The starting design is a 123-residue nanobody (VHH) modelled against bacterial ribosomal RNA large subunit methyltransferase H. Every structure and binding effect described here comes from computation, not from laboratory measurement.

Target sequence: MKLRLICVGKLAEAWQRQAADEYAGRLQRYFPLEIVELKEEKGGRKGDVSGLLKREGDRILEKVPPQSFLLVLDERGRQFGSEQLAEKLGDEMLHGGRDWCLVIGGPYGLDPRLRQRADQLLSLSKMTFTHQMARIFLLEQLYRSSTILRNEPYHNR

Starting nanobody: EVQLLESGGGEVQPGGSLRLSCAASGFTNSSYVMSWYRQAPGKQREWVSVIFPGPLILYAESVKGRFTISRDNAKNTLYLQMSSLRAEDTAVYYCAKIRAEFEGSSGVEFLYWGQGTLVTVKP

In silico complex, binder last:
Amino acid sequence: MKLRLICVGKLAEAWQRQAADEYAGRLQRYFPLEIVELKEEKGGRKGDVSGLLKREGDRILEKVPPQSFLLVLDERGRQFGSEQLAEKLGDEMLHGGRDWCLVIGGPYGLDPRLRQRADQLLSLSKMTFTHQMARIFLLEQLYRSSTILRNEPYHNR
Amino acid sequence: EVQLLESGGGEVQPGGSLRLSCAASGFTNSSYVMSWYRQAPGKQREWVSVIFPGPLILYAESVKGRFTISRDNAKNTLYLQMSSLRAEDTAVYYCAKIRAEFEGSSGVEFLYWGQGTLVTVKP
């Protein structure tokens, strides 16, 4: 099972980049991981968010593998605890499941086509994370879930 | 009600040591990303150290090897042990709970800030 994380924009703070790299590196021990960082859409006029989201969505959709299980981060998505996410990963691995593609939208939100295409809408909390912090927390949660599956020390119940 | 209270600042000679404390109330600090930031006079606020709910700890390059962040979960308190202090370390030090609740924001976002504690390293 391979993981592809599609995310928009660069991480602004040095510690954010270091944290993402650390958790991505740890996660690589469990799954092949590819992170696809897309540039933020530029040149939209104030109030032309819909056009910007369509162009951004086109670029995201180009990177989604056609037979992957598509998870899209959305504040209206289902919230998973760490054990629940581990169970979902374990079930997919056990049944010879698909590769996973995870999408984090940009600062302007998410193209509705991605919500429609998603096999799972996922929320990390009741409150909305910035797209930058969402990347870090998603990587950490995937790593945490992997340690739960392998019964390795990391997760505190 | 969430509160963060920094303490332990003061005047110190170059090469000296101080330990800053951040008492948290209204939440369990070990469940969150917590950080120390500092702001020197006339400068932008900069991160010093970050501690994640897992065992990940990160330091700014300028303080690596001299500062140590830690938690005491029984006291719900975050610490910053500072040693080998230099004049450049003179700043107001802030404890922060990382805020991740606002869509569309960029950069560092804080859910809560303390009032800060002043550290002065004498020439």

Residues are numbered sequentially along each chain, not by an antibody scheme. The nanobody gathers around Trp15, on a target helix. Its framework Tyr37 hydrogen-bonds to this tryptophan, while framework Trp47, CDR2 residues Val50, Phe52 and Leu58, and CDR3 residues Ile98 and Val108 pack against it. CDR3 also runs along the target loop from Met127 to Phe129, and Val33 of CDR1 rests on target Phe137.

## Mutant 1: Ile98Pro and Ala100Arg

The way I read the prediction, Ile98Pro with Ala100Arg is a large loss for binding. In the starting CDR3, Ile98 lies against target Trp15 and Ala100 against target Phe129. The mutant has no reliable placement on the target. Proline may distort the backbone, or arginine may be too large for the site, but the pair cannot tell us which.

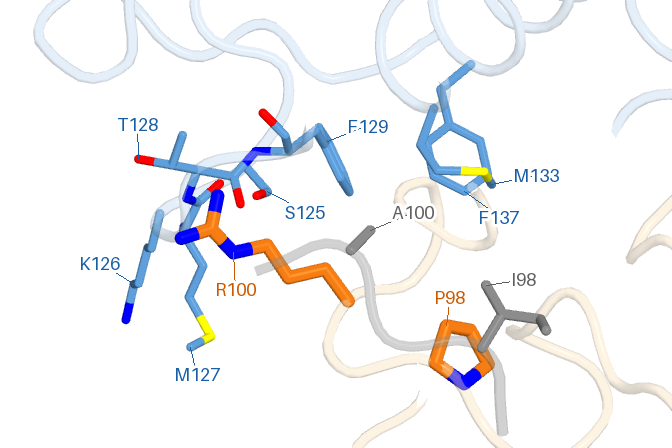
Ile98Pro and Ala100Arg, laid onto the earlier pose near target Met127, Phe129 and Met133, with old side chains gray, new ones orange and target residues blue. Only one of the repeated predictions is pictured each time, with dashes for its possible hydrogen bonds; some don't hold up in repeat predictions, and the text doesn't count them.

## Mutant 2: Phe52Tyr and Phe102Met

Phe52Tyr with Phe102Met yields a binder predicted to grip the target far less firmly than the start. Binder Phe52 normally covers target Trp15 and Ala19, whereas Phe102 in CDR3 only grazes the target loop around Phe129. No convincing complex emerges. The more closely packed position is the natural suspect, though this mutant does not isolate it.

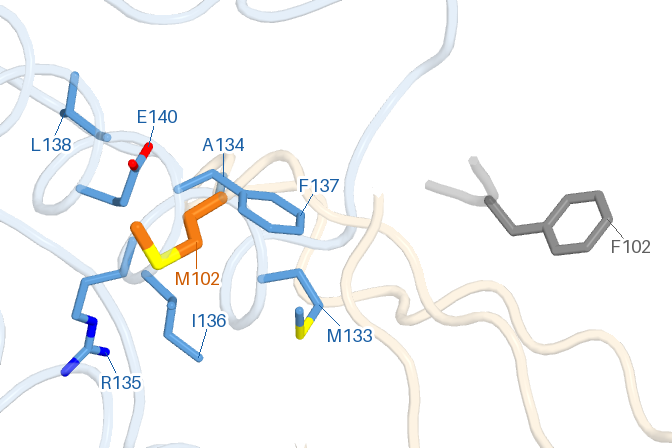
Phe102Met, laid onto the earlier pose, with target residues including Met133, Ile136 and Phe137.

## Mutant 3: Phe52His and Gly107Gln

Introduced together, Phe52His and Gly107Gln give a computed affinity that is severely compromised. Histidine offers target Trp15 and Ala19 a smaller, more polar ring. Glutamine replaces a flexible CDR3 glycine that brushes target Glu13 and Gln132. Either could be costly, and the structure is too uncertain to show new contacts.

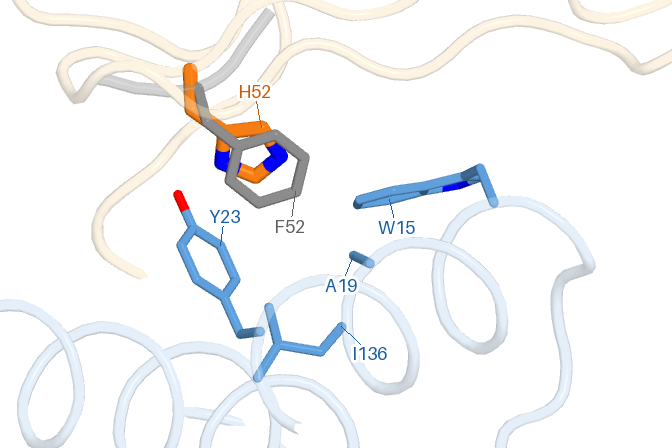
Phe52His beside target Trp15, Ala19, Tyr23 and Ile136.

## Mutant 4: Phe52Tyr

Phe52Tyr alone is predicted to impair binding greatly. One hydroxyl added to the ring facing target Trp15 and Ala19 leaves the nanobody without a dependable pose. This suggests a snug, nonpolar site with no room or partner for a polar group, and it would suffice to explain mutant 2. The start remains the best design so far.

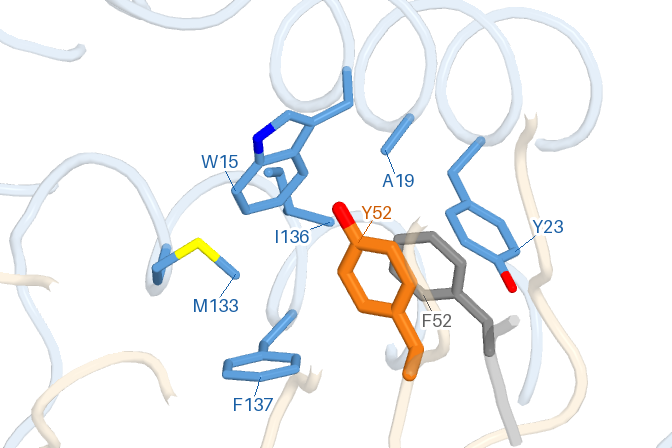
Phe52Tyr among target Trp15, Ala19, Ile136 and Phe137.

## Mutant 5: Ser106Pro

With Ser106Pro introduced, the modelled affinity rises. The CDR3 serine has no lasting contact, and the proline only skims target Tyr108. The nanobody also shifts, so that its Ala100 leaves target Phe129 and its Glu101 leaves target Met127. These contacts do not explain the gain, although proline may help by restricting the loop's shape. Ser106Pro is carried forward.

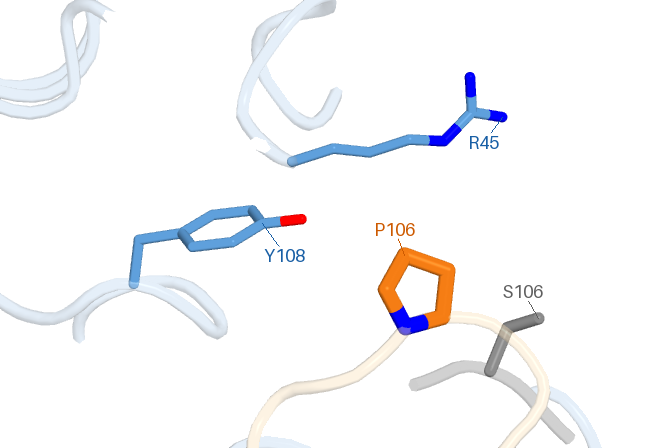
Ser106Pro near target Arg45 and Tyr108, with the old binder laid onto the new pose.

## Mutant 6: Leu56Ile and Phe110Ser

As I see it, Leu56Ile with Phe110Ser is a heavy loss for predicted binding. In the best design so far, Leu56 of CDR2 lies along target Ala19, Glu22 and Tyr23, and Phe110 of CDR3 meets target Gln16. The mutant cannot be placed with confidence. Isoleucine branches nearer the backbone and may fit the helix poorly, while serine gives up an entire aromatic ring.

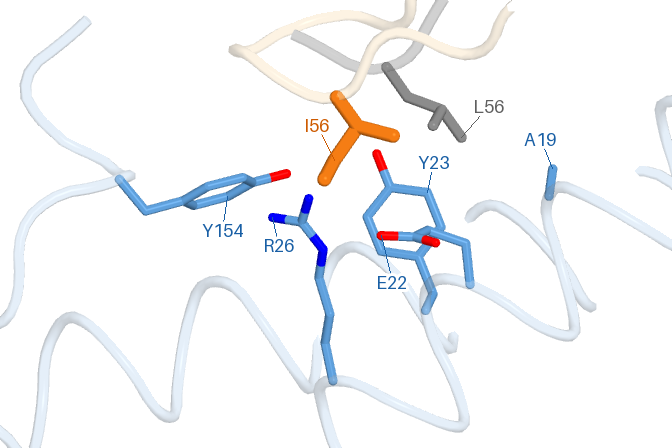
Leu56Ile beside target Ala19, Glu22 and Tyr23.

## Mutant 7: Ile98Val and Gly104Leu

Ile98Val with Gly104Leu yields a binder expected to hold the target far more firmly than the best design so far. Valine keeps the contact with target Trp15 and adds Met133. Binder position 104 stays peripheral, trading a light touch on target Tyr108 for one on Thr130. Elsewhere, binder Val33, Ala100 and Glu101 gain packing against target Met133, Phe129 and Thr128, respectively.

The smaller valine may let CDR3 settle closer, or replacing glycine may steady the loop. Neither mutation is tested alone, and both are kept.

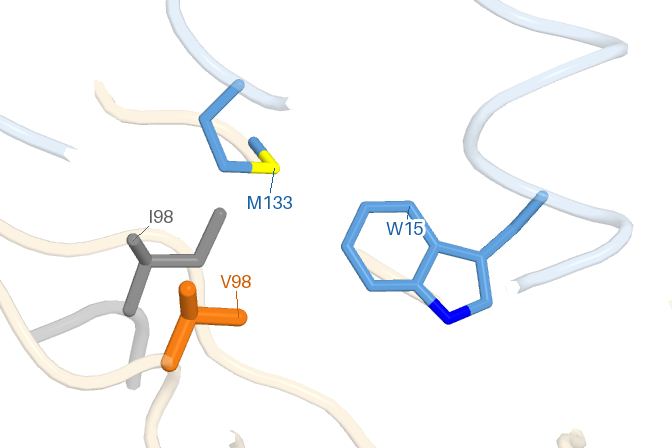
Ile98Val beside target Trp15 and Met133.

## Mutant 8: Leu58Val and Phe110Ala

Introduced into the binder, Leu58Val and Phe110Ala leave its predicted affinity badly compromised. Binder Leu58 lies against target Trp15 and Ala19, and Phe110 now reaches target Trp15, Thr130 and Met133. Shortening both side chains plausibly strips nonpolar cover from that tryptophan, though there is no trustworthy pose to confirm it.

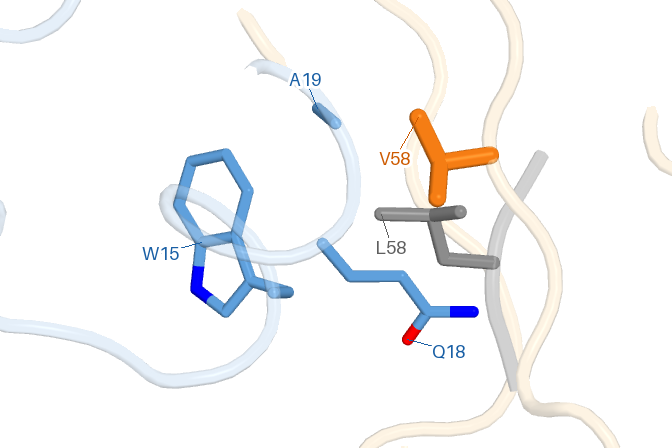
Leu58Val beside target Trp15, Gln18 and Ala19.

## Mutant 9: Ser31Val and Pro55Phe

Ser31Val with Pro55Phe makes essentially no difference to computed binding. Ser31 of CDR1 grazes target Met127 and Phe129, and Pro55 of CDR2 rests on target Tyr154. Neither replacement holds a steady contact, which suggests that these contacts contribute little. The mutations are not kept.

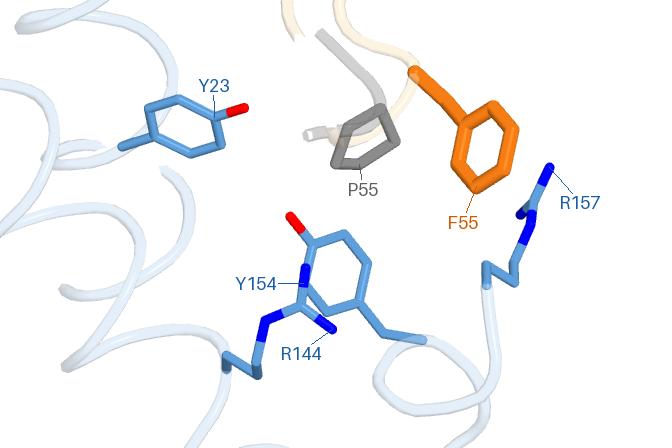
Pro55Phe with target Tyr23, Arg144, Tyr154 and Arg157.

## Mutant 10: Ser31Thr and Phe110Ser

With Ser31Thr and Phe110Ser introduced, predicted affinity falls sharply. Neither new residue stays in touch with the target, so the ring's packing against target Trp15, Thr130 and Met133 disappears. Binder Val98 also loses target Met133, and binder Ala100 loses target Met127 and Phe129. Since position 31 tolerates a change in mutant 9, the missing phenylalanine is the likelier cause, perhaps because it braces the rest of CDR3.

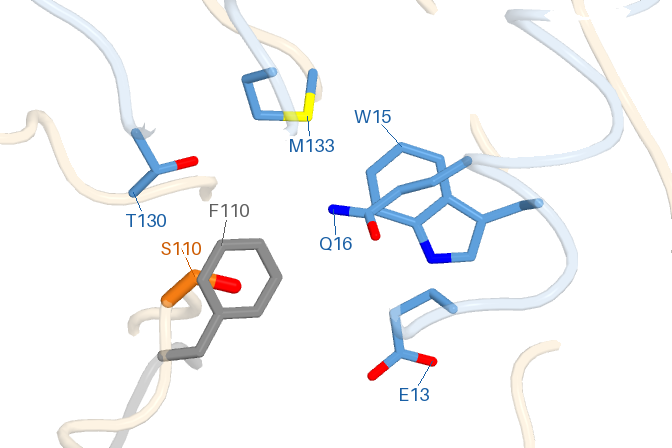
Phe110Ser near target Trp15, Thr130 and Met133.

## Mutant 11: Glu101Asp and Phe102Ile

I read Glu101Asp with Phe102Ile as a gain for modelled binding. The shorter aspartate gives up packing on target Thr128 and Phe129 but retains the backbone hydrogen bond to Thr128. Binder position 102 moves its packing from target Met127 to Thr130, and both Ile102 and Ala100 now form backbone hydrogen bonds with target Thr128.

Elsewhere, binder Pro106 settles on target Tyr108, binder Phe110 exchanges target Thr130 for Glu13, and binder Val33 loses target Met133. The smaller side chains may allow the two backbones to pair more closely. Both mutations join the best design so far.

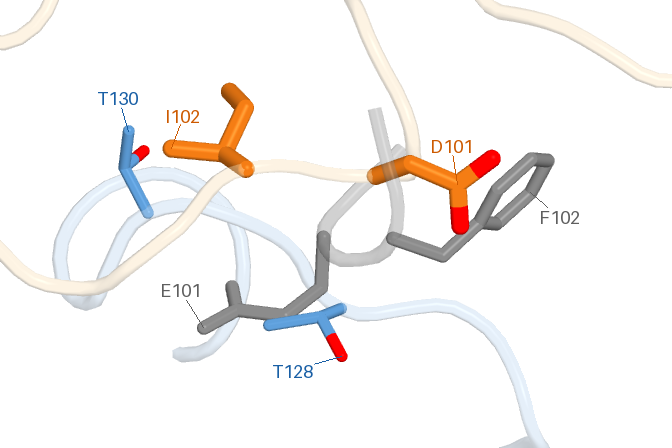
Glu101Asp and Phe102Ile beside target Thr128 and Thr130, with the old binder laid onto the new pose.

## Mutant 12: Val33Trp and Pro106Val

Val33Trp with Pro106Val yields a binder with a much weaker predicted grip. Binder Val33 fits against target Trp15 and Phe137, where a tryptophan may be too bulky. Pro106Val removes the rigid ring resting on target Tyr108. No clear binding position emerges, and the two effects cannot be separated.

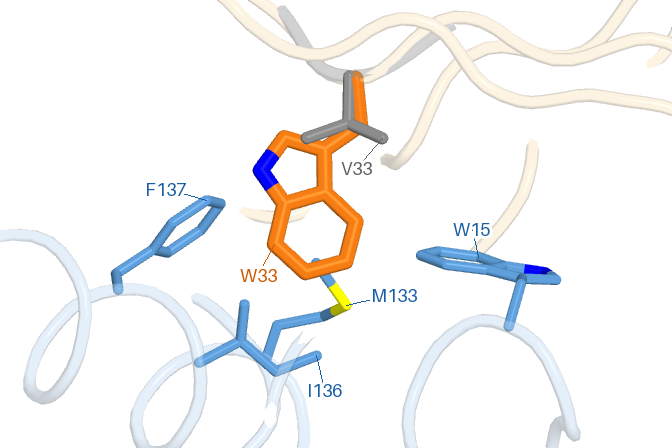
Val33Trp, laid onto the earlier pose among target Trp15, Met133, Ile136 and Phe137.

## Mutant 13: Phe52Trp and Phe110Val

Together, Phe52Trp and Phe110Val give a computed affinity that is greatly reduced. By now binder Phe52 contacts target Trp15, Ala19 and Ile136, while binder Phe110 spans target Glu13, Trp15, Gln16 and Met133. The mutant lacks a credible pose, possibly because one site is overfilled and the other underfilled.

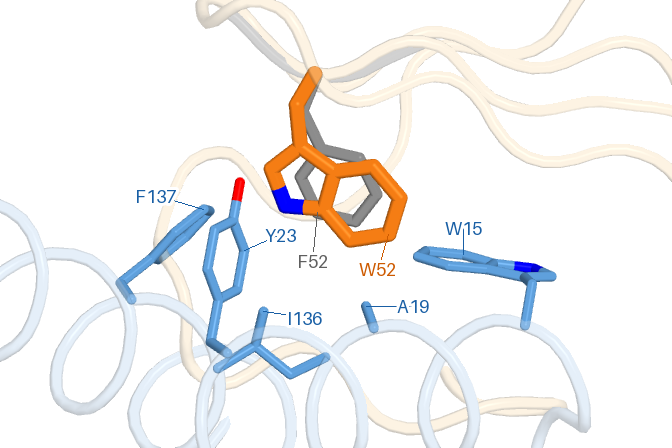
Phe52Trp, laid onto the earlier pose beside target Trp15, Ala19 and Ile136.

## Mutant 14: Phe52His and Phe110Leu

Phe52His with Phe110Leu is expected to impair binding severely. The same two rings around target Trp15 are replaced, and again the complex is uncertain. Histidine is aromatic but polar, and leucine is nonpolar but not flat, so each may supply only part of what phenylalanine offers.

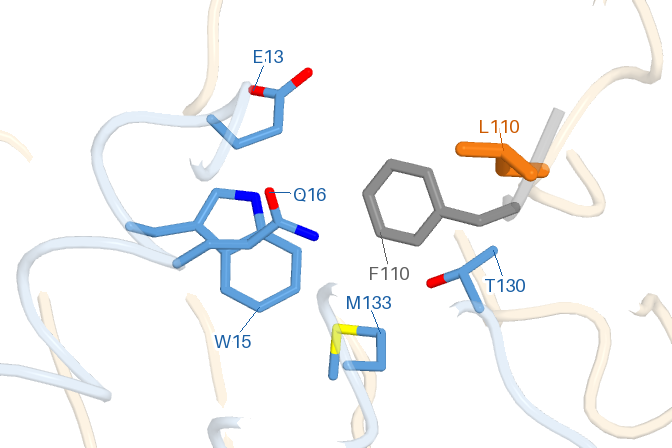
Phe110Leu, laid onto the earlier pose near target Glu13, Trp15, Gln16 and Met133.

## Mutant 15: Ile102Thr and Leu104Glu

With Ile102Thr and Leu104Glu introduced, modelled affinity drops steeply. Binder position 102 loses both its backbone bond to target Thr128 and its packing on Thr130, and position 104 no longer brushes target Pro107 and Gly109. The nanobody shifts, parting its Tyr32, Val33 and Trp47 from target Met127, Phe137 and Ala14, respectively. The more polar side chains may favor water over this surface, drawing CDR3 away.

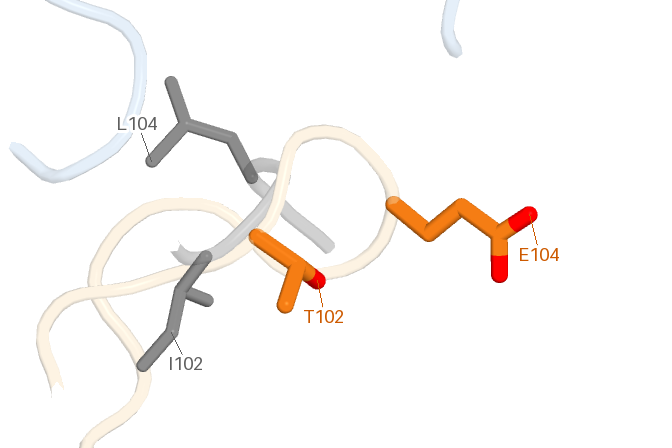
Ile102Thr and Leu104Glu, with the old binder laid onto the new pose and no target residue close enough to draw.

## Mutant 16: Leu58Val and Ala100Arg

To my eye, Leu58Val with Ala100Arg is a major loss for predicted binding. Valine may fall short of target Trp15, Gln18 and Ala19, which the leucine reaches. Arginine puts a long, charged side chain where alanine tucks against target Met127 and Phe129 and bonds to the Thr128 backbone. No reliable pose results. Both mutations also appear in earlier unfavorable pairs, but neither is tested alone.

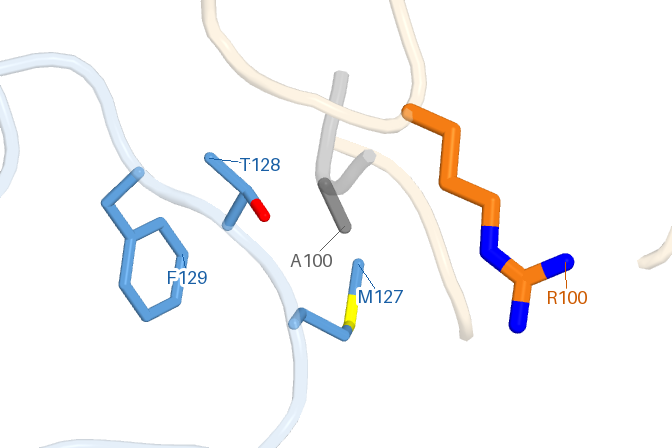
Ala100Arg beside target Met127, Thr128 and Phe129.

## The resulting design

The best design overall is mutant 11, which carries Ile98Val, Glu101Asp, Phe102Ile, Gly104Leu and Ser106Pro. It is predicted to bind far better than the start, and its interface is modelled with confidence.

Final nanobody: EVQLLESGGGEVQPGGSLRLSCAASGFTNSSYVMSWYRQAPGKQREWVSVIFPGPLILYAESVKGRFTISRDNAKNTLYLQMSSLRAEDTAVYYCAKVRADIELSPGVEFLYWGQGTLVTVKP

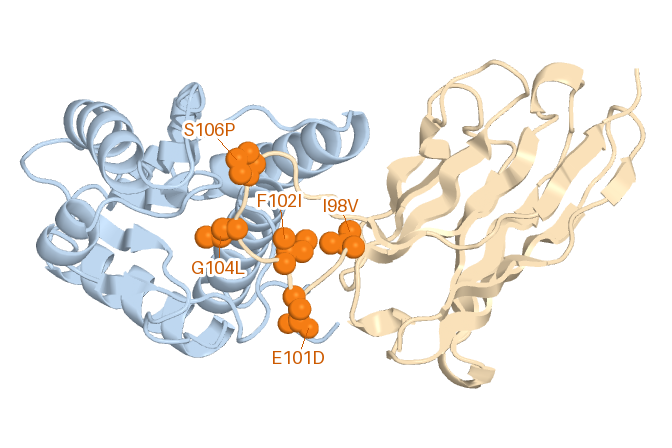
The whole final complex, with the target pale blue, the binder pale orange and side chains that differ from the start as orange spheres.

The predictions favor a close, largely nonpolar enclosure for target Trp15, built from binder Val33, Trp47, Val50, Phe52, Leu58, Val98 and Phe110, with a hydrogen bond from Tyr37. The clearest preference is for phenylalanine at binder position 52, where even tyrosine is strongly disfavored. Phenylalanine also appears preferred at 110, although every replacement there comes with a second mutation.

Along the target loop, the predictions favor backbone pairing between binder residues 100 to 102 and target Thr128, with a small alanine at 100, a short aspartate at 101 and a nonpolar isoleucine at 102. Proline is favored over serine at binder position 106, while positions 31 and 55 seem more forgiving.

The changes to avoid, judging mostly from paired mutations, are added bulk at binder positions 33 and 100, proline at 98, shorter side chains at 58 and 110, and polar or charged replacements at 52, 102 and 104.